Biochemist: The target is a zinc finger CHC2-type domain-containing protein from Bacteria, and the binder is a 71-residue minibinder.
Target sequence: MSQPSSLGVRDYYRRITSVDIGAVARELLKGRITQSSERALLCDCPNHQSLSKRSLNIMLDKQGWYCFGCGTGGDVLQLVEFVHTGCTTHGQSGRMPESHREARDFLAAMVGMPSLSHAGLSPEAIEEMERERRKSLRVFEALTSLADYSTRGCLQAPMRSTGSGRSTGSATR
Starting binder: NPSSAEEENLKAVKKVKEIIEKAVKGGDEEEAAKELKKVLKKVPDDFGEALFKNLSDDQKSILFRLLMLAQ

Here is the predicted structure of the unmutated complex.
Amino acid sequence: MSQPSSLGVRDYYRRITSVDIGAVARELLKGRITQSSERALLCDCPNHQSLSKRSLNIMLDKQGWYCFGCGTGGDVLQLVEFVHTGCTTHGQSGRMPESHREARDFLAAMVGMPSLSHAGLSPEAIEEMERERRKSLRVFEALTSLADYSTRGCLQAPMRSTGSGRSTGSATR
Amino acid sequence: NPSSAEEENLKAVKKVKEIIEKAVKGGDEEEAAKELKKVLKKVPDDFGEALFKNLSDDQKSILFRLLMLAQ
């Protein structure tokens, strides 16, 4: 049950990411779902040339995804980002990259919510909410502080210039 | 040969389970994530079906955390 206005400000990401990842995947990956079961969708990844055409795994029971060809994964918001831009934003300090913001707004539209910039929040509240989301996406805080982290998809594009986390994925590995 | 490929996948699944167990027993999760990345570089890109079918719900949760650490 939501609280009055204060939880409304902090609930935006929770609301848009509560959508069933399977429903989002079926919309975004039409024609690429090669196998489905109660627990998973196995998909042909749009971001690498898959020999099996089953490399992108949508884990319905965990509401997450992982691509064994690209070596990256995440939640439903990061899935939208991945499908649309080839990038995944992970925890770092700094501003959210444009790939994240585009994916966020697209997912919001899919679920009938206004974009974050049109949600009636001050710029300061939006900035705090983005900062908090970035921290919740942080998976490799120790690795990020070592500055040797990279991901295959995001760091091959100029998108890594967004936010202080331009070193967001590591080029190593 | 499907039977041979299934056997190789099950060997890799066993190795992933060992990595998860080490992390559960107080091992360094960042080291476990690095070991996991090495294993996953050598598996076919359709490995997920064999892997997730053979893990408990708790093991899947730990695996997902390690996968995100490995990025």
Every structure and binding outcome we discuss is computed rather than measured, and could be wrong. The first design carries two mutations, E29Y and F52Q. E29, on helix 2 of the binder, has no steady target contact, while F52, on helix 3, packs against the target's N57, M59 and F68. Does the pair hurt predicted binding?

Structural biologist: Yes, binding is predicted to be much weaker, so the starting design remains the working design. The model finds no reliable pose for the variant, so its new contacts can't be read. A likely reason is that glutamine puts a polar group where an aromatic ring met greasy residues, but the pair doesn't separate the two effects.

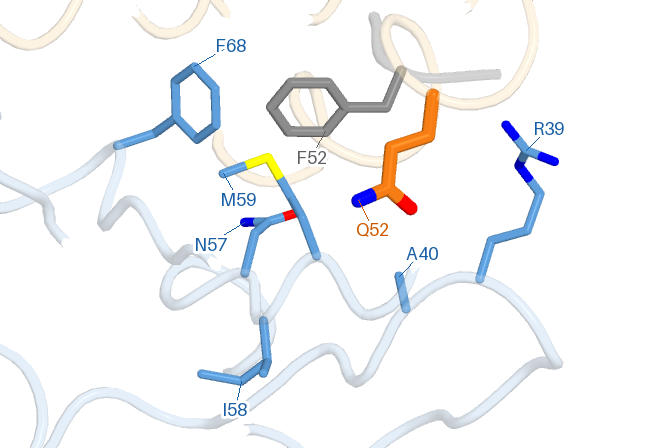
Close-up of F52Q laid onto the earlier design's pose, with the old side chain gray, the new one orange and target residues including N57, M59 and F68 blue. Dashes in these pictures mark polar contacts in a single prediction; a bond that most other predictions lack is treated as absent in the text.

Biochemist: Next is F64L, on helix 4. The binder's F64 packs on the target's M59 and G64. Which better describes the variant: a stronger predicted binder than the working design, or a weaker one?

Structural biologist: A much weaker one, by prediction, and the working design stays. Again no trustworthy pose emerges. Leucine is still hydrophobic, but it is smaller and has no flat ring, so it probably fills this site less well.

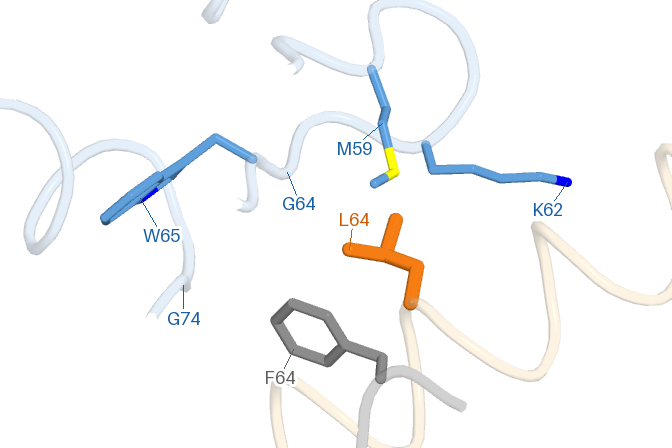
Close-up of F64L with target residues M59, G64 and W65 among those drawn.

Biochemist: Now K41R and A70R together. K41 is on helix 2 and A70 on helix 4, and neither has a steady contact with the target. Is complex formation predicted to be favoured or disfavoured?

Structural biologist: Strongly disfavoured, so neither mutation is kept. The variant's pose is unreliable, and the old contacts don't explain the drop. Arginine is far bulkier than alanine and adds charge at position 70, which may be the problem, but K41R was never tried apart from it.

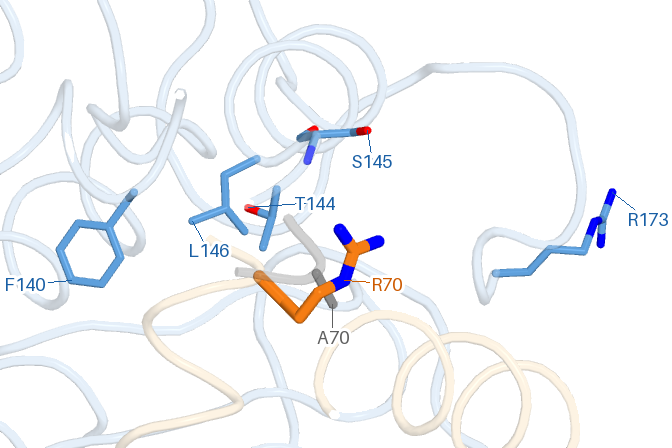
Close-up of A70R with target residues F140, T144 and L146 among those drawn.

Biochemist: L67M, also on helix 4, is a gentler swap. L67 packs on the target's Y66. Could the mutation weaken the predicted interaction?

Structural biologist: Yes, it is predicted to weaken it, though less severely than the previous designs, and L67 stays. There is no dependable pose to inspect. Both side chains are hydrophobic, so the difference may lie in shape: leucine is compact and branched, methionine long and flexible.

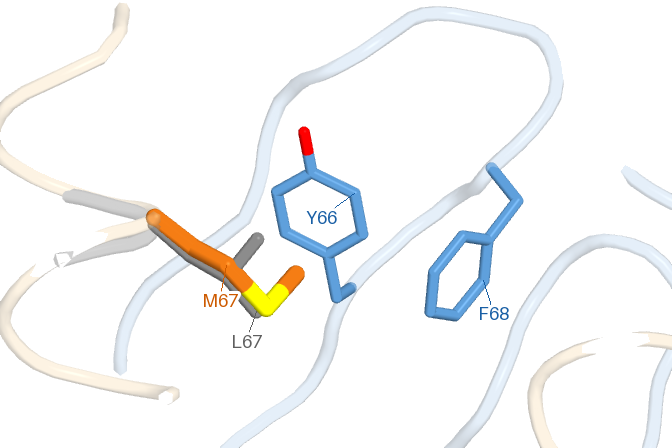
Close-up of L67M laid onto the earlier design's pose, with target residues Y66 and F68 drawn.

Biochemist: The next design pairs E8A, on helix 1, with E29Y, on helix 2. Neither glutamate has a steady target contact. What does the pair do to the predicted strength of the complex?

Structural biologist: It strengthens it greatly, so both mutations go into the working design. Neither A8 nor Y29 gains a steady target contact here. The pose shifts, and the binder's E49 loses its H-bond to the target's Q35. Removing two negative charges may help, but the contacts don't show how, and the gain can't be assigned to either mutation.

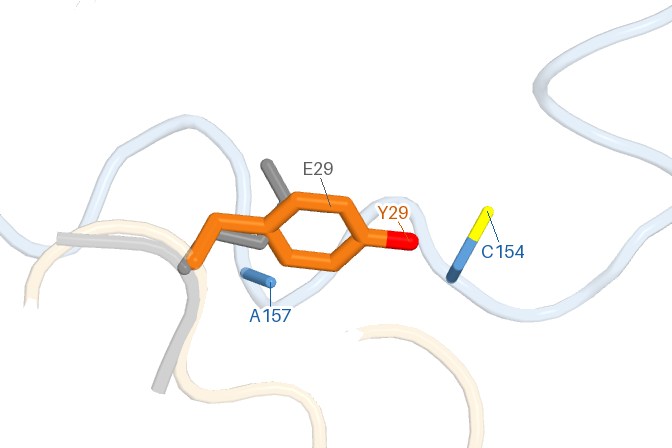
Close-up of E29Y, with the old binder laid onto the new pose and target residues C154 and A157 drawn.

Biochemist: On that new background, try F52M alone. F52 still packs on the target's N57, M59 and F68. Does F52M hurt predicted binding?

Structural biologist: Yes, binding is predicted to be weaker, and F52 is kept. M52 makes only slight contact with N57. The pose moves, F47 loses its packing on F68, and D57 loses its backbone H-bond to K62. Methionine is hydrophobic but not aromatic, so the ring itself seems to matter here.

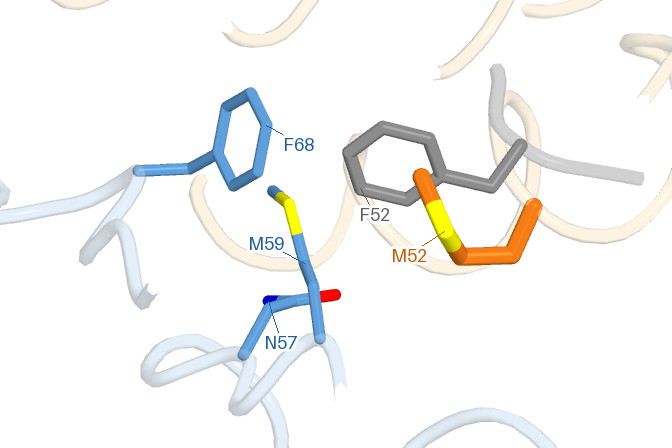
Close-up of F52M with target residues N57, M59 and F68 drawn.

Biochemist: F64Y keeps the ring and adds a hydroxyl. The binder's F64 packs on the target's M59 and G64. Is the variant predicted to be a stronger binder than the working design, or a weaker one?

Structural biologist: A weaker one, so F64 stays. Y64 still packs on M59 and G64, although the pose shifts. Since those contacts survive, the likely cost is the added polar hydroxyl in a mostly hydrophobic spot.

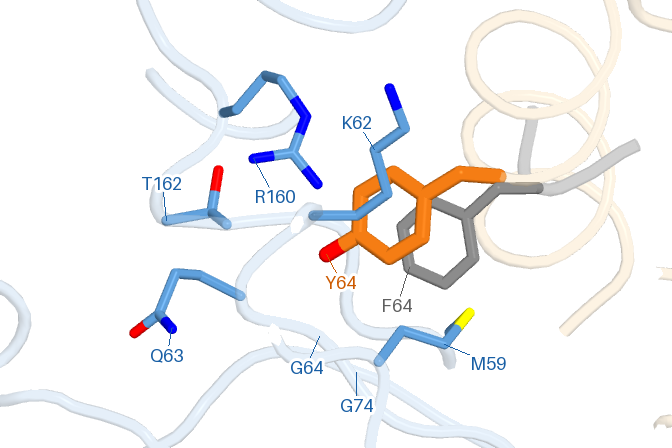
Close-up of F64Y with target residues M59, G64 and G74 among those drawn.

Biochemist: G27L sits in a binder loop, and G27 has no steady target contact. Is complex formation predicted to be favoured or disfavoured by it?

Structural biologist: Disfavoured, and the glycine is retained. L27 doesn't gain a steady contact either, and the pose shifts. The contacts don't explain the loss. Glycine is unusually flexible, so leucine may restrict the loop.

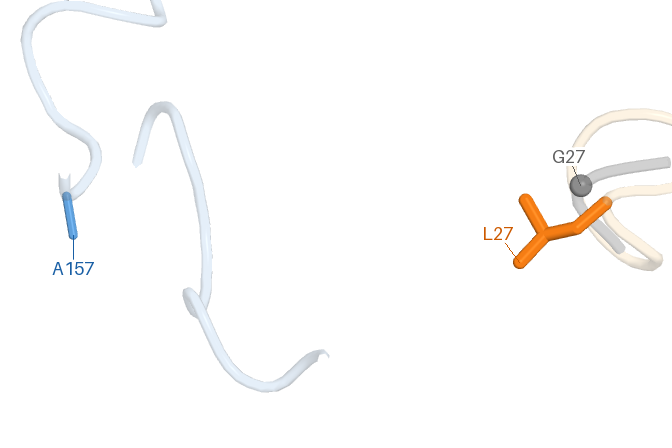
Close-up of G27L with target residue A157 drawn.

Biochemist: F47A cuts a large side chain on helix 3 down to a methyl group. F47 packs on the target's F68. Could that weaken the predicted interaction?

Structural biologist: Yes, and by a lot, so F47 stays. A47 has no steady target contact. The pose shifts, and F64 picks up packing on the target's W65, which evidently doesn't compensate. The simplest inference is that losing the aromatic contact with F68 is costly.

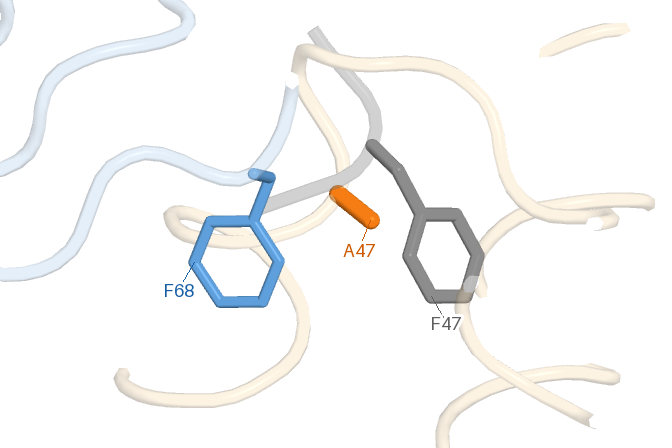
Close-up of F47A with target residue F68 drawn.

Biochemist: Now D28E joins F52M. D28 is in the loop without a steady target contact, and F52 packs on N57, M59 and F68. What do the two do to the predicted strength of the complex?

Structural biologist: They weaken it, and the working design is unchanged. E28 makes no steady contact, M52 only grazes N57, and F47 again loses F68. F52M alone was already predicted to weaken binding, so it probably accounts for at least part of this. D28E doesn't rescue it, but its own effect is unknown.

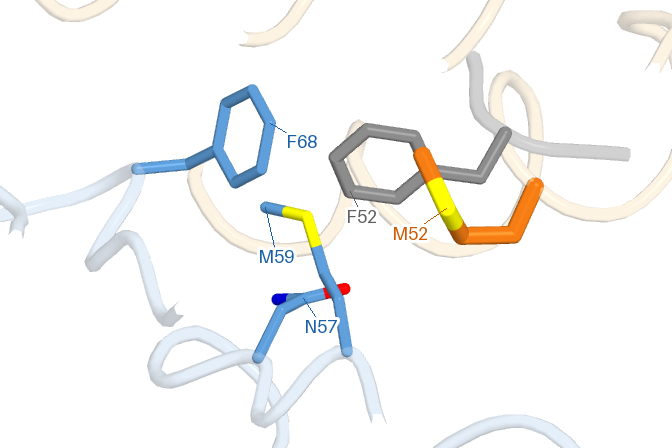
Close-up of F52M in the D28E, F52M variant with target residues N57, M59 and F68 drawn.

Biochemist: E49A, on helix 3, removes a charge. In the working design, E49 packs on the target's L42 and forms a salt bridge with R54. Does losing it hurt predicted binding?

Structural biologist: No, binding is predicted to be essentially unchanged. The mutation isn't carried forward. A49 keeps only faint contact with L42, R54 and N57, and the pose shifts. This salt bridge therefore seems to add little overall, perhaps because it is exposed to water.

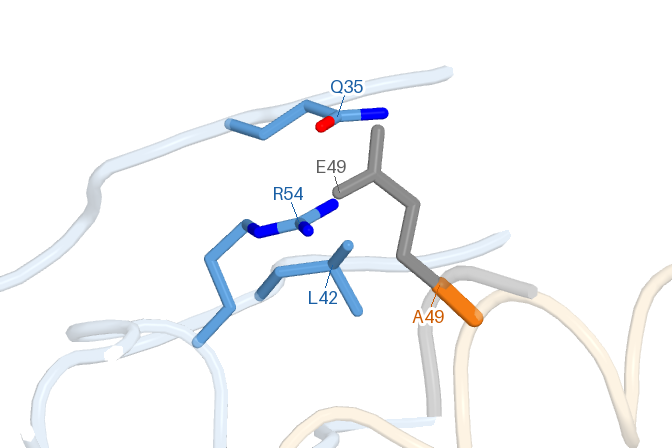
Close-up of E49A with target residues Q35, L42 and R54 drawn.

Biochemist: D46S and R65Q come together. D46, in a loop, packs on the target's S52 and R54 and forms a salt bridge with R54. R65, on helix 4, packs on F140. Is the variant predicted to bind more strongly than the working design, or more weakly?

Structural biologist: Much more weakly, so both original residues stay. No confident arrangement is available for the variant. Each mutation swaps a charged side chain for a neutral one, and D46S would give up the charge pairing with R54. Which matters more can't be told from the pair.

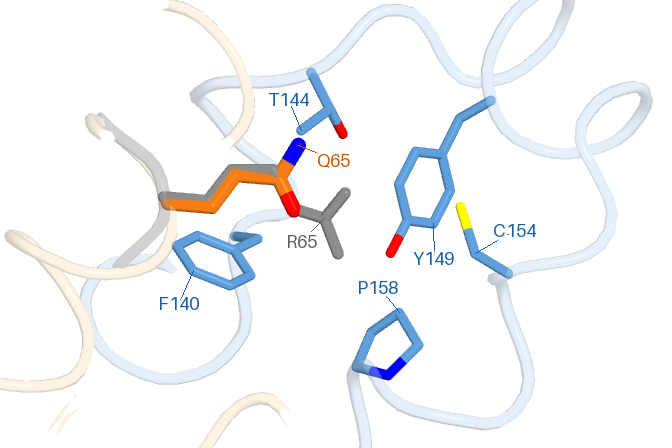
Close-up of R65Q laid onto the earlier design's pose, with target residues F140, T144 and Y149 among those drawn.

Biochemist: R65M tests that helix 4 position by itself. R65 packs on the target's F140. Is complex formation predicted to be favoured or disfavoured?

Structural biologist: Strongly disfavoured, so R65 remains. M65 still packs on F140, but the pose shifts and F52 loses its packing on F68. Hydrophobic contact alone evidently isn't enough, and arginine's charge and polar end probably matter. That also makes R65Q a plausible contributor to the previous drop, while D46S stays unresolved.

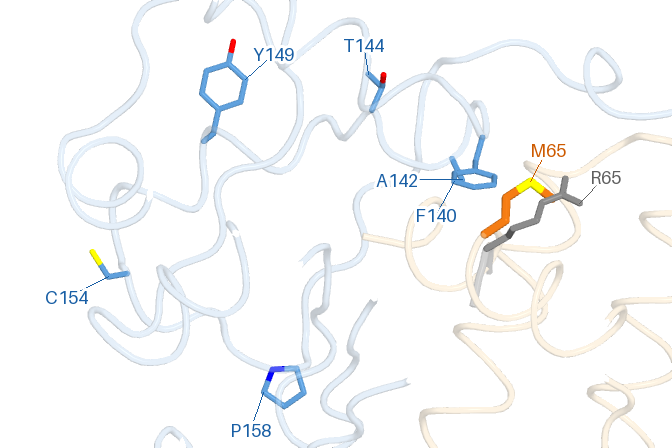
Close-up of R65M with target residues F140, A142 and T144 among those drawn.

Biochemist: N54E adds a negative charge on helix 3. N54 has no steady target contact. Could it weaken the predicted interaction?

Structural biologist: Unlikely; it is predicted to strengthen it, so N54E joins the working design. E54 has no steady target contact either, though the pose shifts. The contacts don't explain the gain.

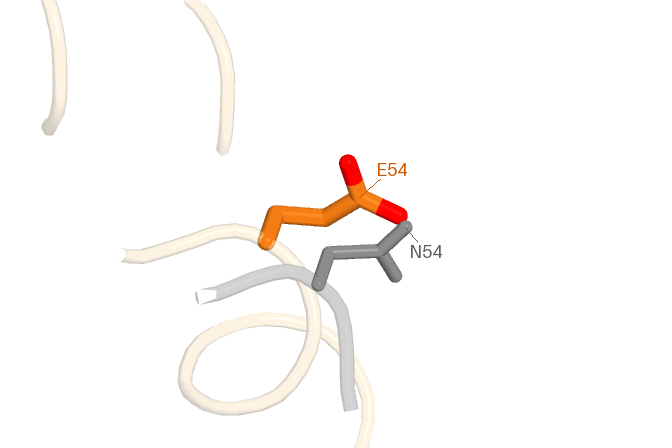
Close-up of N54E, with no target residue near enough to be drawn.

Biochemist: On top of that comes K60M, on helix 4. K60 forms a salt bridge with the target's D61, but also lies close to R39, which has the same charge. What does K60M do to the predicted strength of the complex?

Structural biologist: It strengthens it, and the working design takes it on. M60 only lightly touches R39, M59 and K62. The pose shifts, and F52 trades its packing on F68 for packing on A40 and L42. Relief from the repulsion with R39 may outweigh the lost salt bridge.

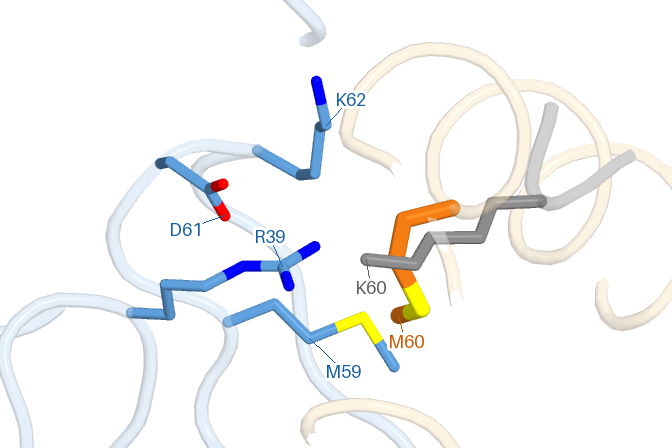
Close-up of K60M with target residues R39, M59, D61 and K62 drawn.

Biochemist: So which design is the overall best?

Structural biologist: This last one, with E8A, E29Y, N54E and K60M. It is predicted to bind far more strongly than the starting design.
Final binder: NPSSAEEANLKAVKKVKEIIEKAVKGGDYEEAAKELKKVLKKVPDDFGEALFKELSDDQMSILFRLLMLAQ

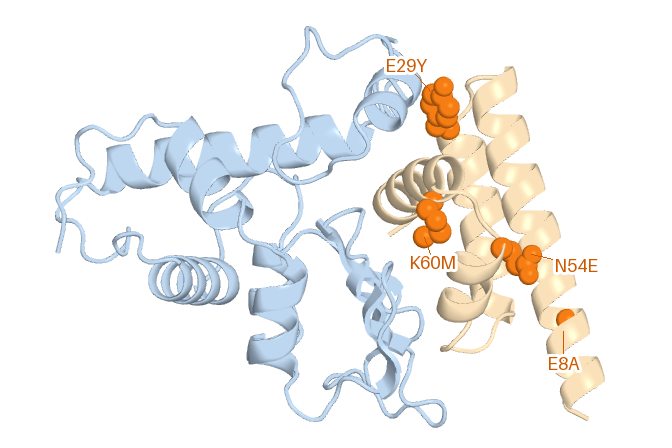
The whole final complex, with the target pale blue, the binder pale orange and the side chains that differ from the start shown as orange spheres.

Biochemist: What does this target want from a binder, then?

Structural biologist: The predictions favor aromatic residues at three binder positions. F47 packs on the target's F68, and alanine there is costly. F52 now meets A40, L42, N57 and M59; methionine is worse, and glutamine probably is too. F64 should stay phenylalanine, since both leucine and tyrosine lose strength. L67 suits Y66 better than methionine does.

Biochemist: And the polar positions?

Structural biologist: Keep R65, which in the final model packs on F140 and H-bonds to its backbone. D45, with H-bonds to H48, S50 and S52, and D46, paired with R54, look useful, but D45 was never varied and D46 never alone. E49 tolerates alanine. At position 60, near R39, an uncharged methionine is favored over lysine.

Biochemist: What about residues away from the contacts?

Structural biologist: They still count. N54E helps without touching the target, and G27 is best left as glycine. E8A and E29Y help as a pair; in the final model Y29 packs on L143, but its separate share is unknown. Avoid trimming or adding polarity to the aromatic cluster, and be wary of K41R with A70R, whose individual effects remain unclear.